# Fitting a Minibinder to a Bacterial Nucleotidyl Transferase

A protein surface that mixes hydrocarbon with charge poses a chemical problem: a binder must cover the nonpolar groups without stranding charged ones away from water. The target here, a bacterial nucleotidyl transferase, presented such a site, with prolines and leucines lying among arginines.

Target sequence: MKAMILAAGRGERLRPLTDRVPKPLIDVGGQPLIGHHLRALAAAGLRDVVINVAYRGEQIQRALGDGRRYGLRIVYSLEEPGALDTGGGIAHALPLLGPAPFMLISSDVFSDIDYGALAAARAGAEAHLVLVDNPVHHARGDFGLRGERVVDAAPRLTYAGVGVFAPHWFAGRSEPRFPLAAVLREAIDADAASGEHHRGRWIDVGRPSALAAARQGLSAA

Starting binder, 63 residues: MKLTDEEFDKYAEIAYEYIKSKYGDKLADIDVDLWFELILAYGKGNFDKFYKVAKKLLDKRDN

Structure prediction before any mutation:
């Protein structure tokens, strides 16, 4: 199974830290934020990794290289800032991802999600979403979970930014720019979306307080 | 001292505005530990430390 890490974001809420360093490269506990995902993927045996880049993309490529220091093979999908949105960025990377289901990871996430277990259990998934308890800043949630079925109904959980997707959900789009949310809703409406509730550690590193919590480690979510 | 996430983020904005107003666009690579030290000093009301840490951030610049 190949993995894709979403690393094209601007990191506006972490200014001034992100004025000269892209968010994936901000230090979290002696490693760049994206480095935690790379180490977890290597440990899980998912060695083929696609990373999309836009804002300071050359800096990301220079820092991570070909992935050899992580025991990985990294290929970069180059984007213009603001050109594609998340769904469009995944569609643009499809030639690098190939025809099999792939793992999709937001670089903004700091979690203890077991990528090895996820890959082993969901190798044939159409659209499989990892969901978490709603954080304070997103109390409304995204999608409901009935058994393993993801539904557009209350009570809602939050999409963790981690999942396994068949490439065909992103293919054949009339517009190059589209959000991931549109794809998730299509899969849910087709009754093709499965999910799981991750109850471990999860932090969406979007604000200074979340970055501080991620760097402090073990005691707070 | 524990700040709430809302307090921490508010003080981060105040600290950023102070640094920007005092030093403009002369900020370069920002040490994350010093940045958090600045936020926490403001939250504790330790303004002597706040100004000392702010000066440390600037010592790493061309000017």
């Amino acid at each position: 199974m190949k993995a894709m890490i979403l690393a094209a974001g601007r990191g506006e809420r972490l200014r001034p830290l992100t004025d000269r360093v892209p968010k994936p490269l901000i230090d979290v506990g002696g490693q760049p934020l994206i480095g935690h995902h790379l180490r977890a993927l290597a440990a899980a045996g998912l060695r083929d990794v696609v990373i999309n880049v836009a804002y300071r993309g050359e800096q990301i490529q220079r820092a991570l290289g070909d992935g050899r220091r992580y025991g990985l093979r990294i290929v970069y999908s180059l984007e213009e800032p603001g050109a594609l949105d998340t769904g469009g960025g995944i569609a643009h990377a499809l030639p690098l991802l190939g025809p099999a289901p792939f793992m999709l990871i937001s670089s903004d996430v700091f979690s203890d999600i077991d990528y090895g277990a996820l890959a082993a259990a969901r190798a044939g998934a159409e659209a499989h979403l990892v969901l978490v308890d709603n954080p304070v800043h997103h109390a409304r949630g995204d999608f409901g979970l009935r058994g393993e079925r993801v539904v557009d109904a209350a009570p809602r959980l939050t999409y963790a930014g981690v999942g396994v997707f068949a490439p065909h959900w992103f293919a054949g789009r009339s517009e190059p720019r589209f959000p991931l949310a549109a794809v998730l809703r299509e899969a849910i409406d087709a009754d093709a979306a499965s999910g799981e509730h991750h109850r471990g550690r999860w932090i969406d590193v979007g604000r200074p307080s979340a970055l501080a919590a991620a760097r402090q480690g073990l005691s707070a979510a | 001292m524990k700040l709430t996430d809302e307090e921490f983020d508010k003080y981060a904005e105040i600290a950023y505005e102070y640094i920007k107003s005092k030093y403009g666009d002369k900020l370069a690579d920002i040490d994350v530990d010093l940045w958090f030290e600045l936020i926490l000093a403001y939250g504790k009301g330790n303004f002597d430390k706040f100004y000392k840490v702010a000066k440390k951030l600037l010592d790493k610049r061309d000017n």

Every structure and binding outcome described here was computed, and none was measured.

In the starting model, the binder's first helix laid Phe8, Asp9 and Ala12 against the target stretch from Arg207 to Ala212. Binder Tyr16, Ile30 and Trp35 gathered around target Pro16 and Leu17, while Val32, Asp33 and Phe36 in the second helix met target Arg215. Each design was made from the running best, and mutations always refer to the binder.

## Design 1: Phe8Pro + Asp33Lys

The binder was changed by Phe8Pro + Asp33Lys, and predicted binding was severely impaired. Phe8 had rested on target Pro208, Ser209 and Ala212, and Asp33 had formed a salt bridge with target Arg215. The variant could not be placed reliably. Proline may have disturbed the first helix, and lysine may have repelled the arginine. Both were discarded.

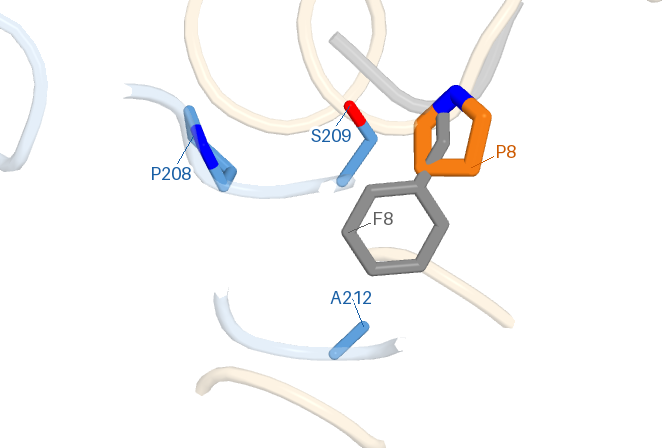
Phe8Pro overlaid on the earlier pose, with the old side chain gray, the new one orange, and target Pro208, Ser209 and Ala212 blue. The close-ups each come from a single predicted structure, whose polar contacts are dashed; a bond that most other predictions lack is treated as absent in the text.

## Design 2: Tyr16His + Phe36Tyr

The outcome of Tyr16His + Phe36Tyr was a predicted loss of binding. Tyr16 had hydrogen-bonded to target Arg15, and Phe36 had lain against target Leu211, Ala212 and Arg215. No dependable pose emerged. The shorter histidine might have fit less well, or the added hydroxyl might have been costly to bury. The starting binder remained the running best.

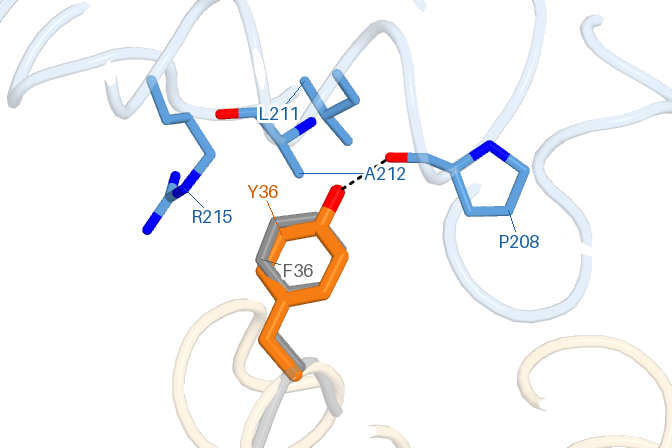
Phe36Tyr beside target Pro208, Leu211, Ala212 and Arg215.

## Design 3: Phe8Tyr + Leu27Pro

When Phe8Tyr + Leu27Pro was tried, modelled binding dropped sharply. Phe8 had covered target Pro208 and Ala212, whereas Leu27, in the binder's loop, had only grazed target Arg20. With the new pose uncertain, a hydroxyl on a nonpolar patch and a loop constrained by proline were both plausible causes. Neither mutation was kept.

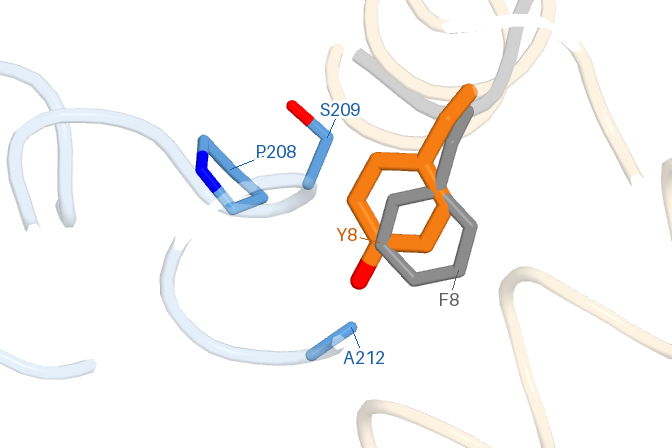
Phe8Tyr overlaid on the earlier pose, with target Pro208, Ser209 and Ala212.

## Design 4: Ala28Tyr + Phe36Trp

Ala28Tyr + Phe36Trp probably left the binder holding far less tightly, according to the prediction. Loop residue Ala28 had just brushed target Arg20, while Phe36 had sat against the target helix bearing Leu211. Both side chains grew, so crowding was possible, although no trustworthy pose was available to confirm it. The pair was dropped.

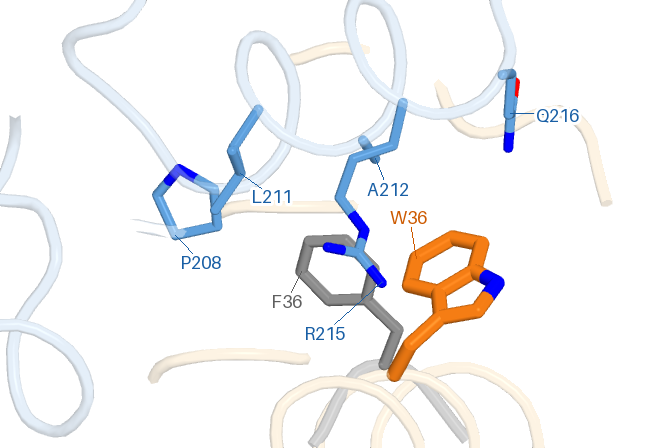
Phe36Trp overlaid on the earlier pose, near target Leu211, Ala212 and Arg215.

## Design 5: Asp5Pro + Asp29Glu

The Asp5Pro + Asp29Glu mutations enhanced predicted affinity. In the loop, Asp29 had scarcely reached target Arg20, but Glu29, longer by one methylene, settled against target Val21. In the first helix, Pro5 made less contact with target Ser209 than aspartate had. The gain may have come from the longer reach or from proline's compatibility with the beginning of a helix. This design became the running best.

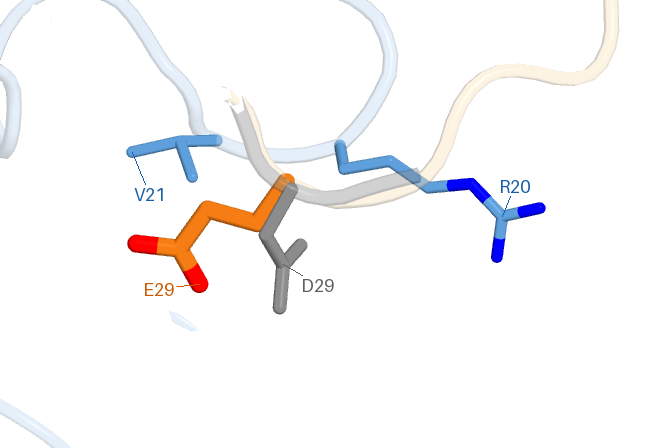
Asp29Glu with target Arg20 and Val21.

## Design 6: Pro5Ala + Trp35Tyr

The binder was changed by Pro5Ala + Trp35Tyr, with no net effect on computed binding. Ala5 skimmed target Ser209 as proline had, and Tyr35 covered target Pro16 and Leu17 as tryptophan had. A smaller aromatic side chain apparently sufficed for this patch. The running best was unchanged.

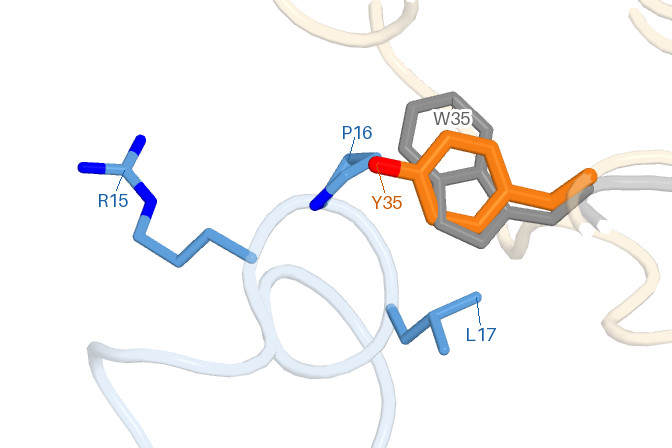
Trp35Tyr with target Arg15, Pro16 and Leu17.

## Design 7: Asp9His + Val32Trp

The outcome of Asp9His + Val32Trp was a loss of modelled binding. Asp9 had made a salt bridge to target Arg207 and hydrogen bonds to target Ser209, while Val32 had touched target Leu17 and Arg215. The binder now adopted a different pose, with His9 at target Arg39 and Tyr70, and Trp32 at target Asp66, Arg68, Leu72 and Arg73. Losing the carboxylate or adding bulk may have disfavored the original site. The design was set aside.

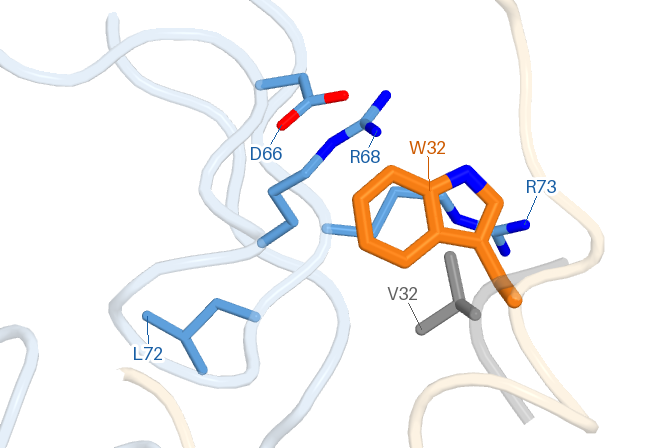
Val32Trp with the old binder overlaid on the new pose, beside target Asp66, Arg68, Leu72 and Arg73.

## Design 8: Glu29Asp + Phe36Met

With Glu29Asp + Phe36Met, binding dropped in the model. The shortened Asp29 lost target Val21. Met36 retained target Leu211 and Ala212 but not Arg215, and binder Tyr16 lost its hydrogen bond to target Arg15. Reduced reach and the exchange of a flat ring for a flexible chain could each have contributed. Neither was carried forward.

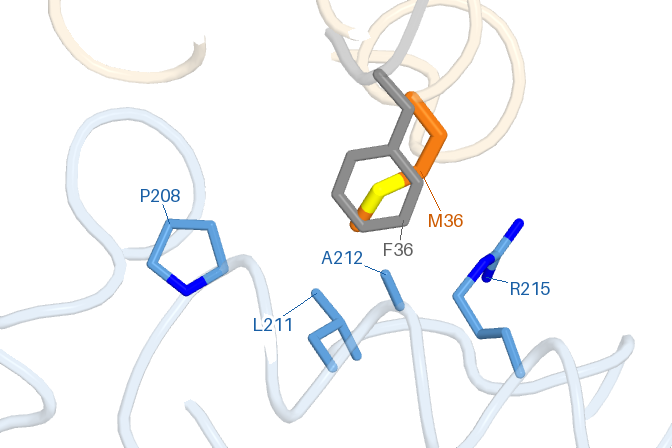
Phe36Met with target Pro208, Leu211, Ala212 and Arg215.

## Design 9: Phe8Ile + Phe36Ile

Phe8Ile + Phe36Ile was predicted to leave the binder much less tightly bound. Ile8 kept only target Ser209, losing Pro208 and Ala212, and Ile36 kept only target Ala212. Hydrophobicity alone seemed insufficient, since a β-branched side chain cannot spread across a surface as a phenyl ring does. Both phenylalanines stayed.

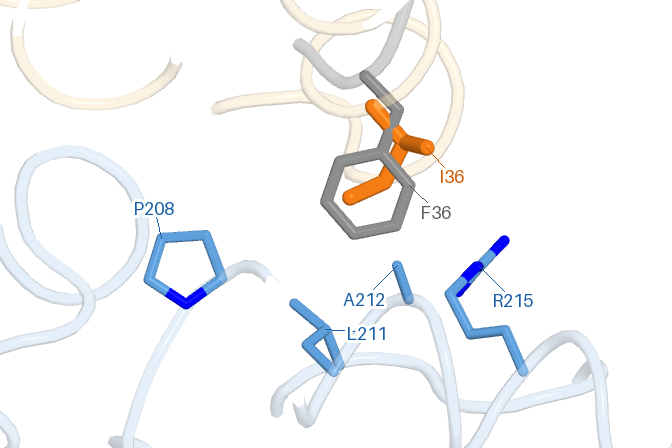
Phe36Ile with target Pro208, Leu211, Ala212 and Arg215.

## Design 10: Ile30Met + Val32Leu

The Ile30Met + Val32Leu mutations greatly reduced computed affinity. In the loop, Met30 held target Leu17 but gave up Pro16. Leu32 kept valine's partners and also reached target Asp27, while binder Glu29 lost target Val21. This region appeared sensitive to shape even when its chemistry was conserved. The running best stood.

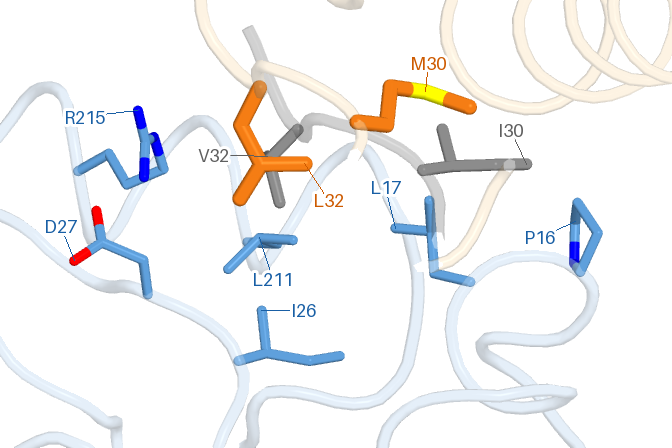
Ile30Met + Val32Leu near target Pro16, Leu17, Asp27 and Arg215.

## Design 11: Ile30Tyr + Val32Tyr

The binder was changed by Ile30Tyr + Val32Tyr, and a large predicted impairment followed. Both original side chains had nestled against target Leu17, but the variant found no convincing placement. Two phenolic rings were perhaps too bulky for that space, and they were not retained.

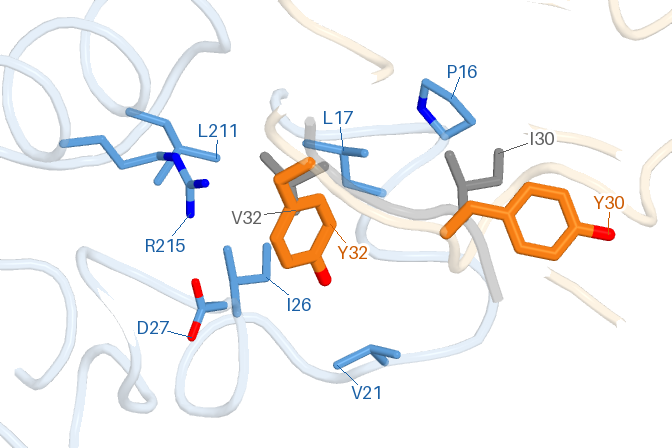
Ile30Tyr + Val32Tyr near target Pro16, Leu17, Val21 and Arg215.

## Design 12: Pro5Asp + Trp35Arg

The outcome of Pro5Asp + Trp35Arg was a heavy loss of predicted binding. Pro5 had lightly touched target Ser209, and Trp35 had covered target Pro16 and Leu17; the new contacts could not be assigned. Because Asp5 merely restored the starting residue, suspicion fell on Arg35, which would bring positive charge to a nonpolar patch beside target Arg15. The pair was discarded.

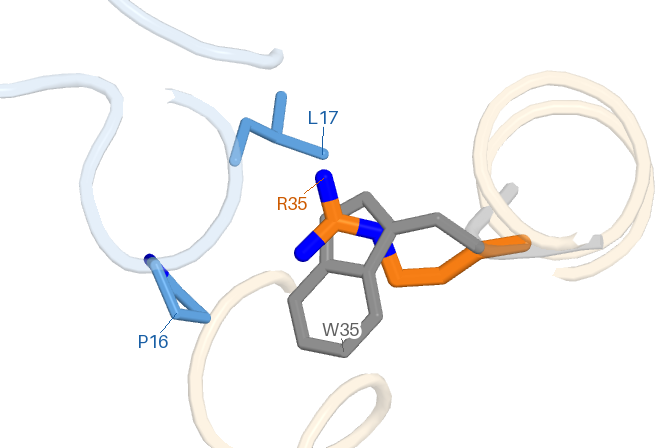
Trp35Arg with target Pro16 and Leu17.

## Design 13: Tyr16Lys + Asp31Thr

When Tyr16Lys + Asp31Thr was tried, modelled binding rose. Lys16 lost tyrosine's hydrogen bond but still lay along target Arg15 and Pro16. Loop residue Thr31 grazed target Leu17, whereas aspartate had lacked a steady partner. Binder Glu29 gained target Arg20 and binder Val32 gained target Leu211, although binder Phe36 lost target Arg215. A small resettling of the interface may explain the gain, which could not be assigned to either mutation. This became the running best.

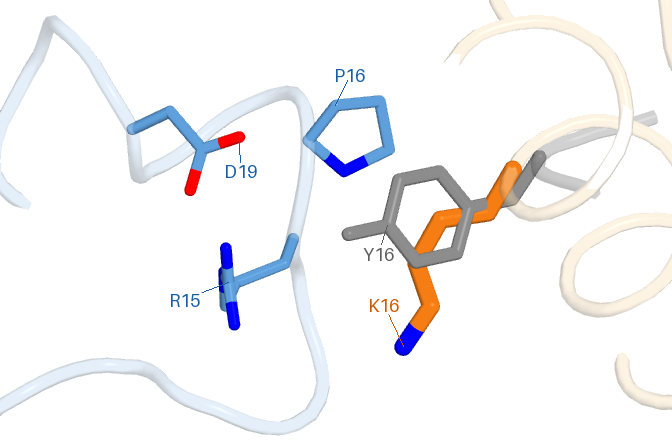
Tyr16Lys with target Arg15, Pro16 and Asp19.

## Design 14: Leu27Ile + Phe36Val

By the prediction, Leu27Ile + Phe36Val probably left the binder far less tightly bound. Leu27 had leaned on target Pro16 and made a backbone hydrogen bond to target Arg20, and Phe36 had covered target Leu211 and Ala212. The new pose was unresolved. Valine was plausibly too short, and isoleucine's branching may have altered the loop. Neither was kept.

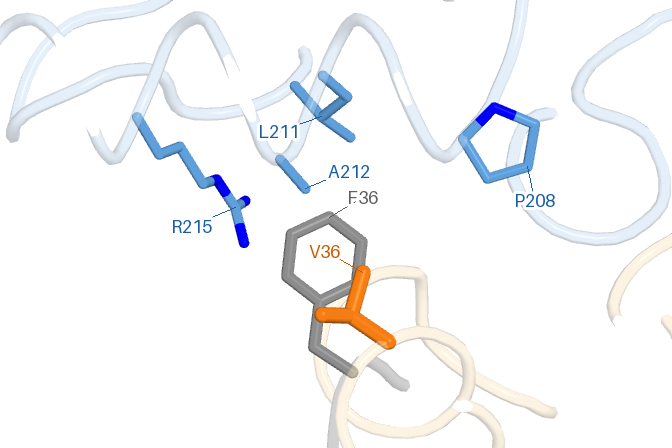
Phe36Val with target Pro208, Leu211, Ala212 and Arg215.

## Design 15: Lys20Glu + Trp35Tyr

The Lys20Glu + Trp35Tyr mutations enhanced predicted affinity. Lys20, in the first helix, had made no lasting contact, whereas Glu20 formed a salt bridge with target Arg15. Tyr35 preserved the packing against target Pro16 and Leu17. Since Trp35Tyr had been part of a neutral pair in Design 6, the salt bridge was the likelier cause. There were apparent costs: Glu20 lay near target Asp19, binder Lys16 lay near target Arg15, and binder Leu27 lost target Pro16. Both mutations entered the running best.

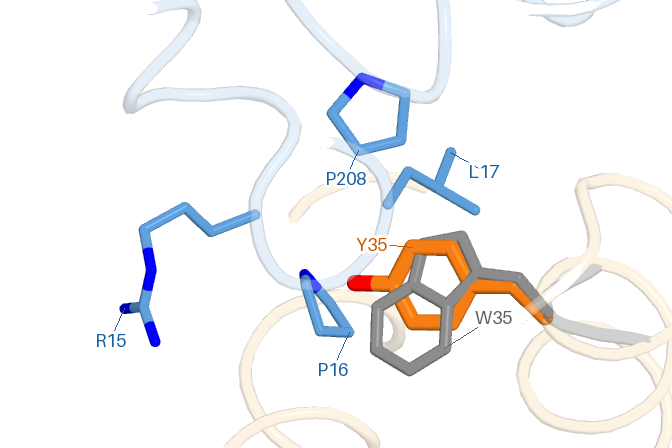
Trp35Tyr with target Arg15, Pro16, Leu17 and Pro208.

## Design 16: Ala15Val + Ala28Lys

The binder was changed by Ala15Val + Ala28Lys, and computed binding was essentially unaffected. Position 15, in the first helix, had no steady target contact before or after, and Lys28 only brushed target Arg20, as alanine had. Both seemed too peripheral to matter, and the running best stood.

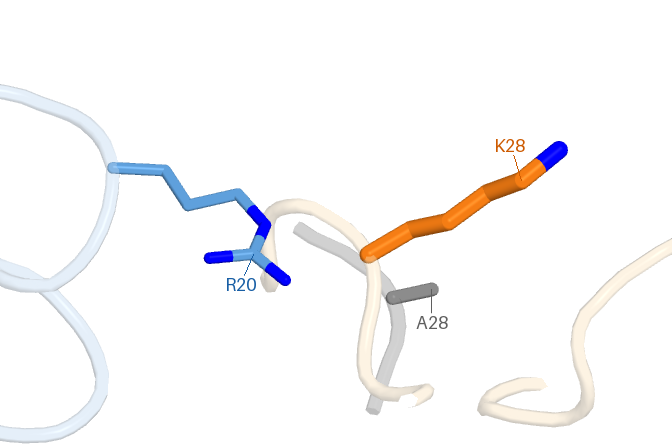
Ala28Lys beside target Arg20.

## Design 17: Glu17Lys + Phe47Tyr

The outcome of Glu17Lys + Phe47Tyr was no real change in predicted binding. These positions, in the binder's first and third helices, engaged the target steadily in neither form, which presumably explained their tolerance. The mutations were not adopted.

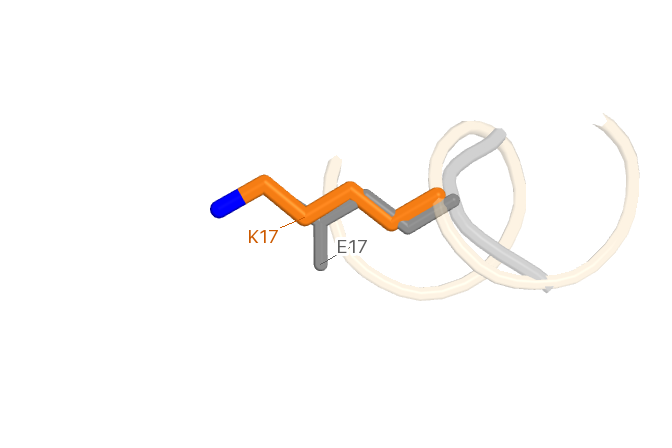
Glu17Lys, with no target residue near enough to be drawn.

## Design 18: Pro5Glu + Phe36Tyr

With Pro5Glu + Phe36Tyr, modelled binding fell steeply. Yet Glu5 met target Ser209 more fully than proline had, and Tyr36 kept phenylalanine's partners, added target Pro208, and hydrogen-bonded to the backbone of target Pro208 and Ala212. These contacts did not explain the loss, although the cost of removing water from the hydroxyl would also fit Design 2. The pair was rejected.

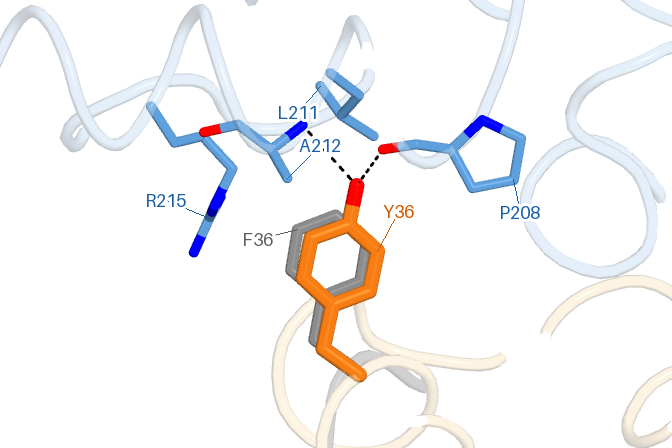
Phe36Tyr with target Pro208, Leu211, Ala212 and Arg215.

## The resulting binder

Design 15 was the best overall, carrying Asp5Pro + Tyr16Lys + Lys20Glu + Asp29Glu + Asp31Thr + Trp35Tyr. It was predicted to bind far better than the starting binder, and its interface was modelled with confidence.

Final sequence: MKLTPEEFDKYAEIAKEYIESKYGDKLAEITVDLYFELILAYGKGNFDKFYKVAKKLLDKRDN

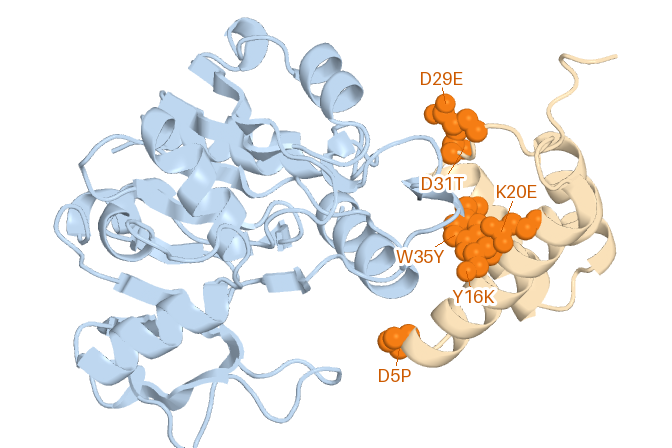
The final complex, with the target pale blue, the binder pale orange, and side chains that differ from the start as orange spheres.

## What this target wants from a binder

Because mutations came in pairs, preferences at single positions remain inferences. The predictions favored phenylalanine at binder positions 8 and 36, against target Pro208, Leu211 and Ala212; every design that replaced either fared worse. Around target Pro16 and Leu17, they favored the binder's compact Ile30 and Val32, together with tyrosine or tryptophan at position 35.

Around this nonpolar center, the predictions favored acidic binder residues: Asp9 at target Arg207 and Ser209, Glu20 at target Arg15, Asp33 at target Arg215, and Glu29 reaching target Arg20 and Val21. The binder's Lys16 and Thr31 were favored as a pair, while its positions 15, 17 and 47 tolerated the changes tried.

The predictions argued against bulky rings at binder positions 30 and 32, positive charge at 33 or 35, proline at 8 or 27, and aliphatic or hydroxyl-bearing replacements for either interface phenylalanine, even when a replacement offered new hydrogen bonds.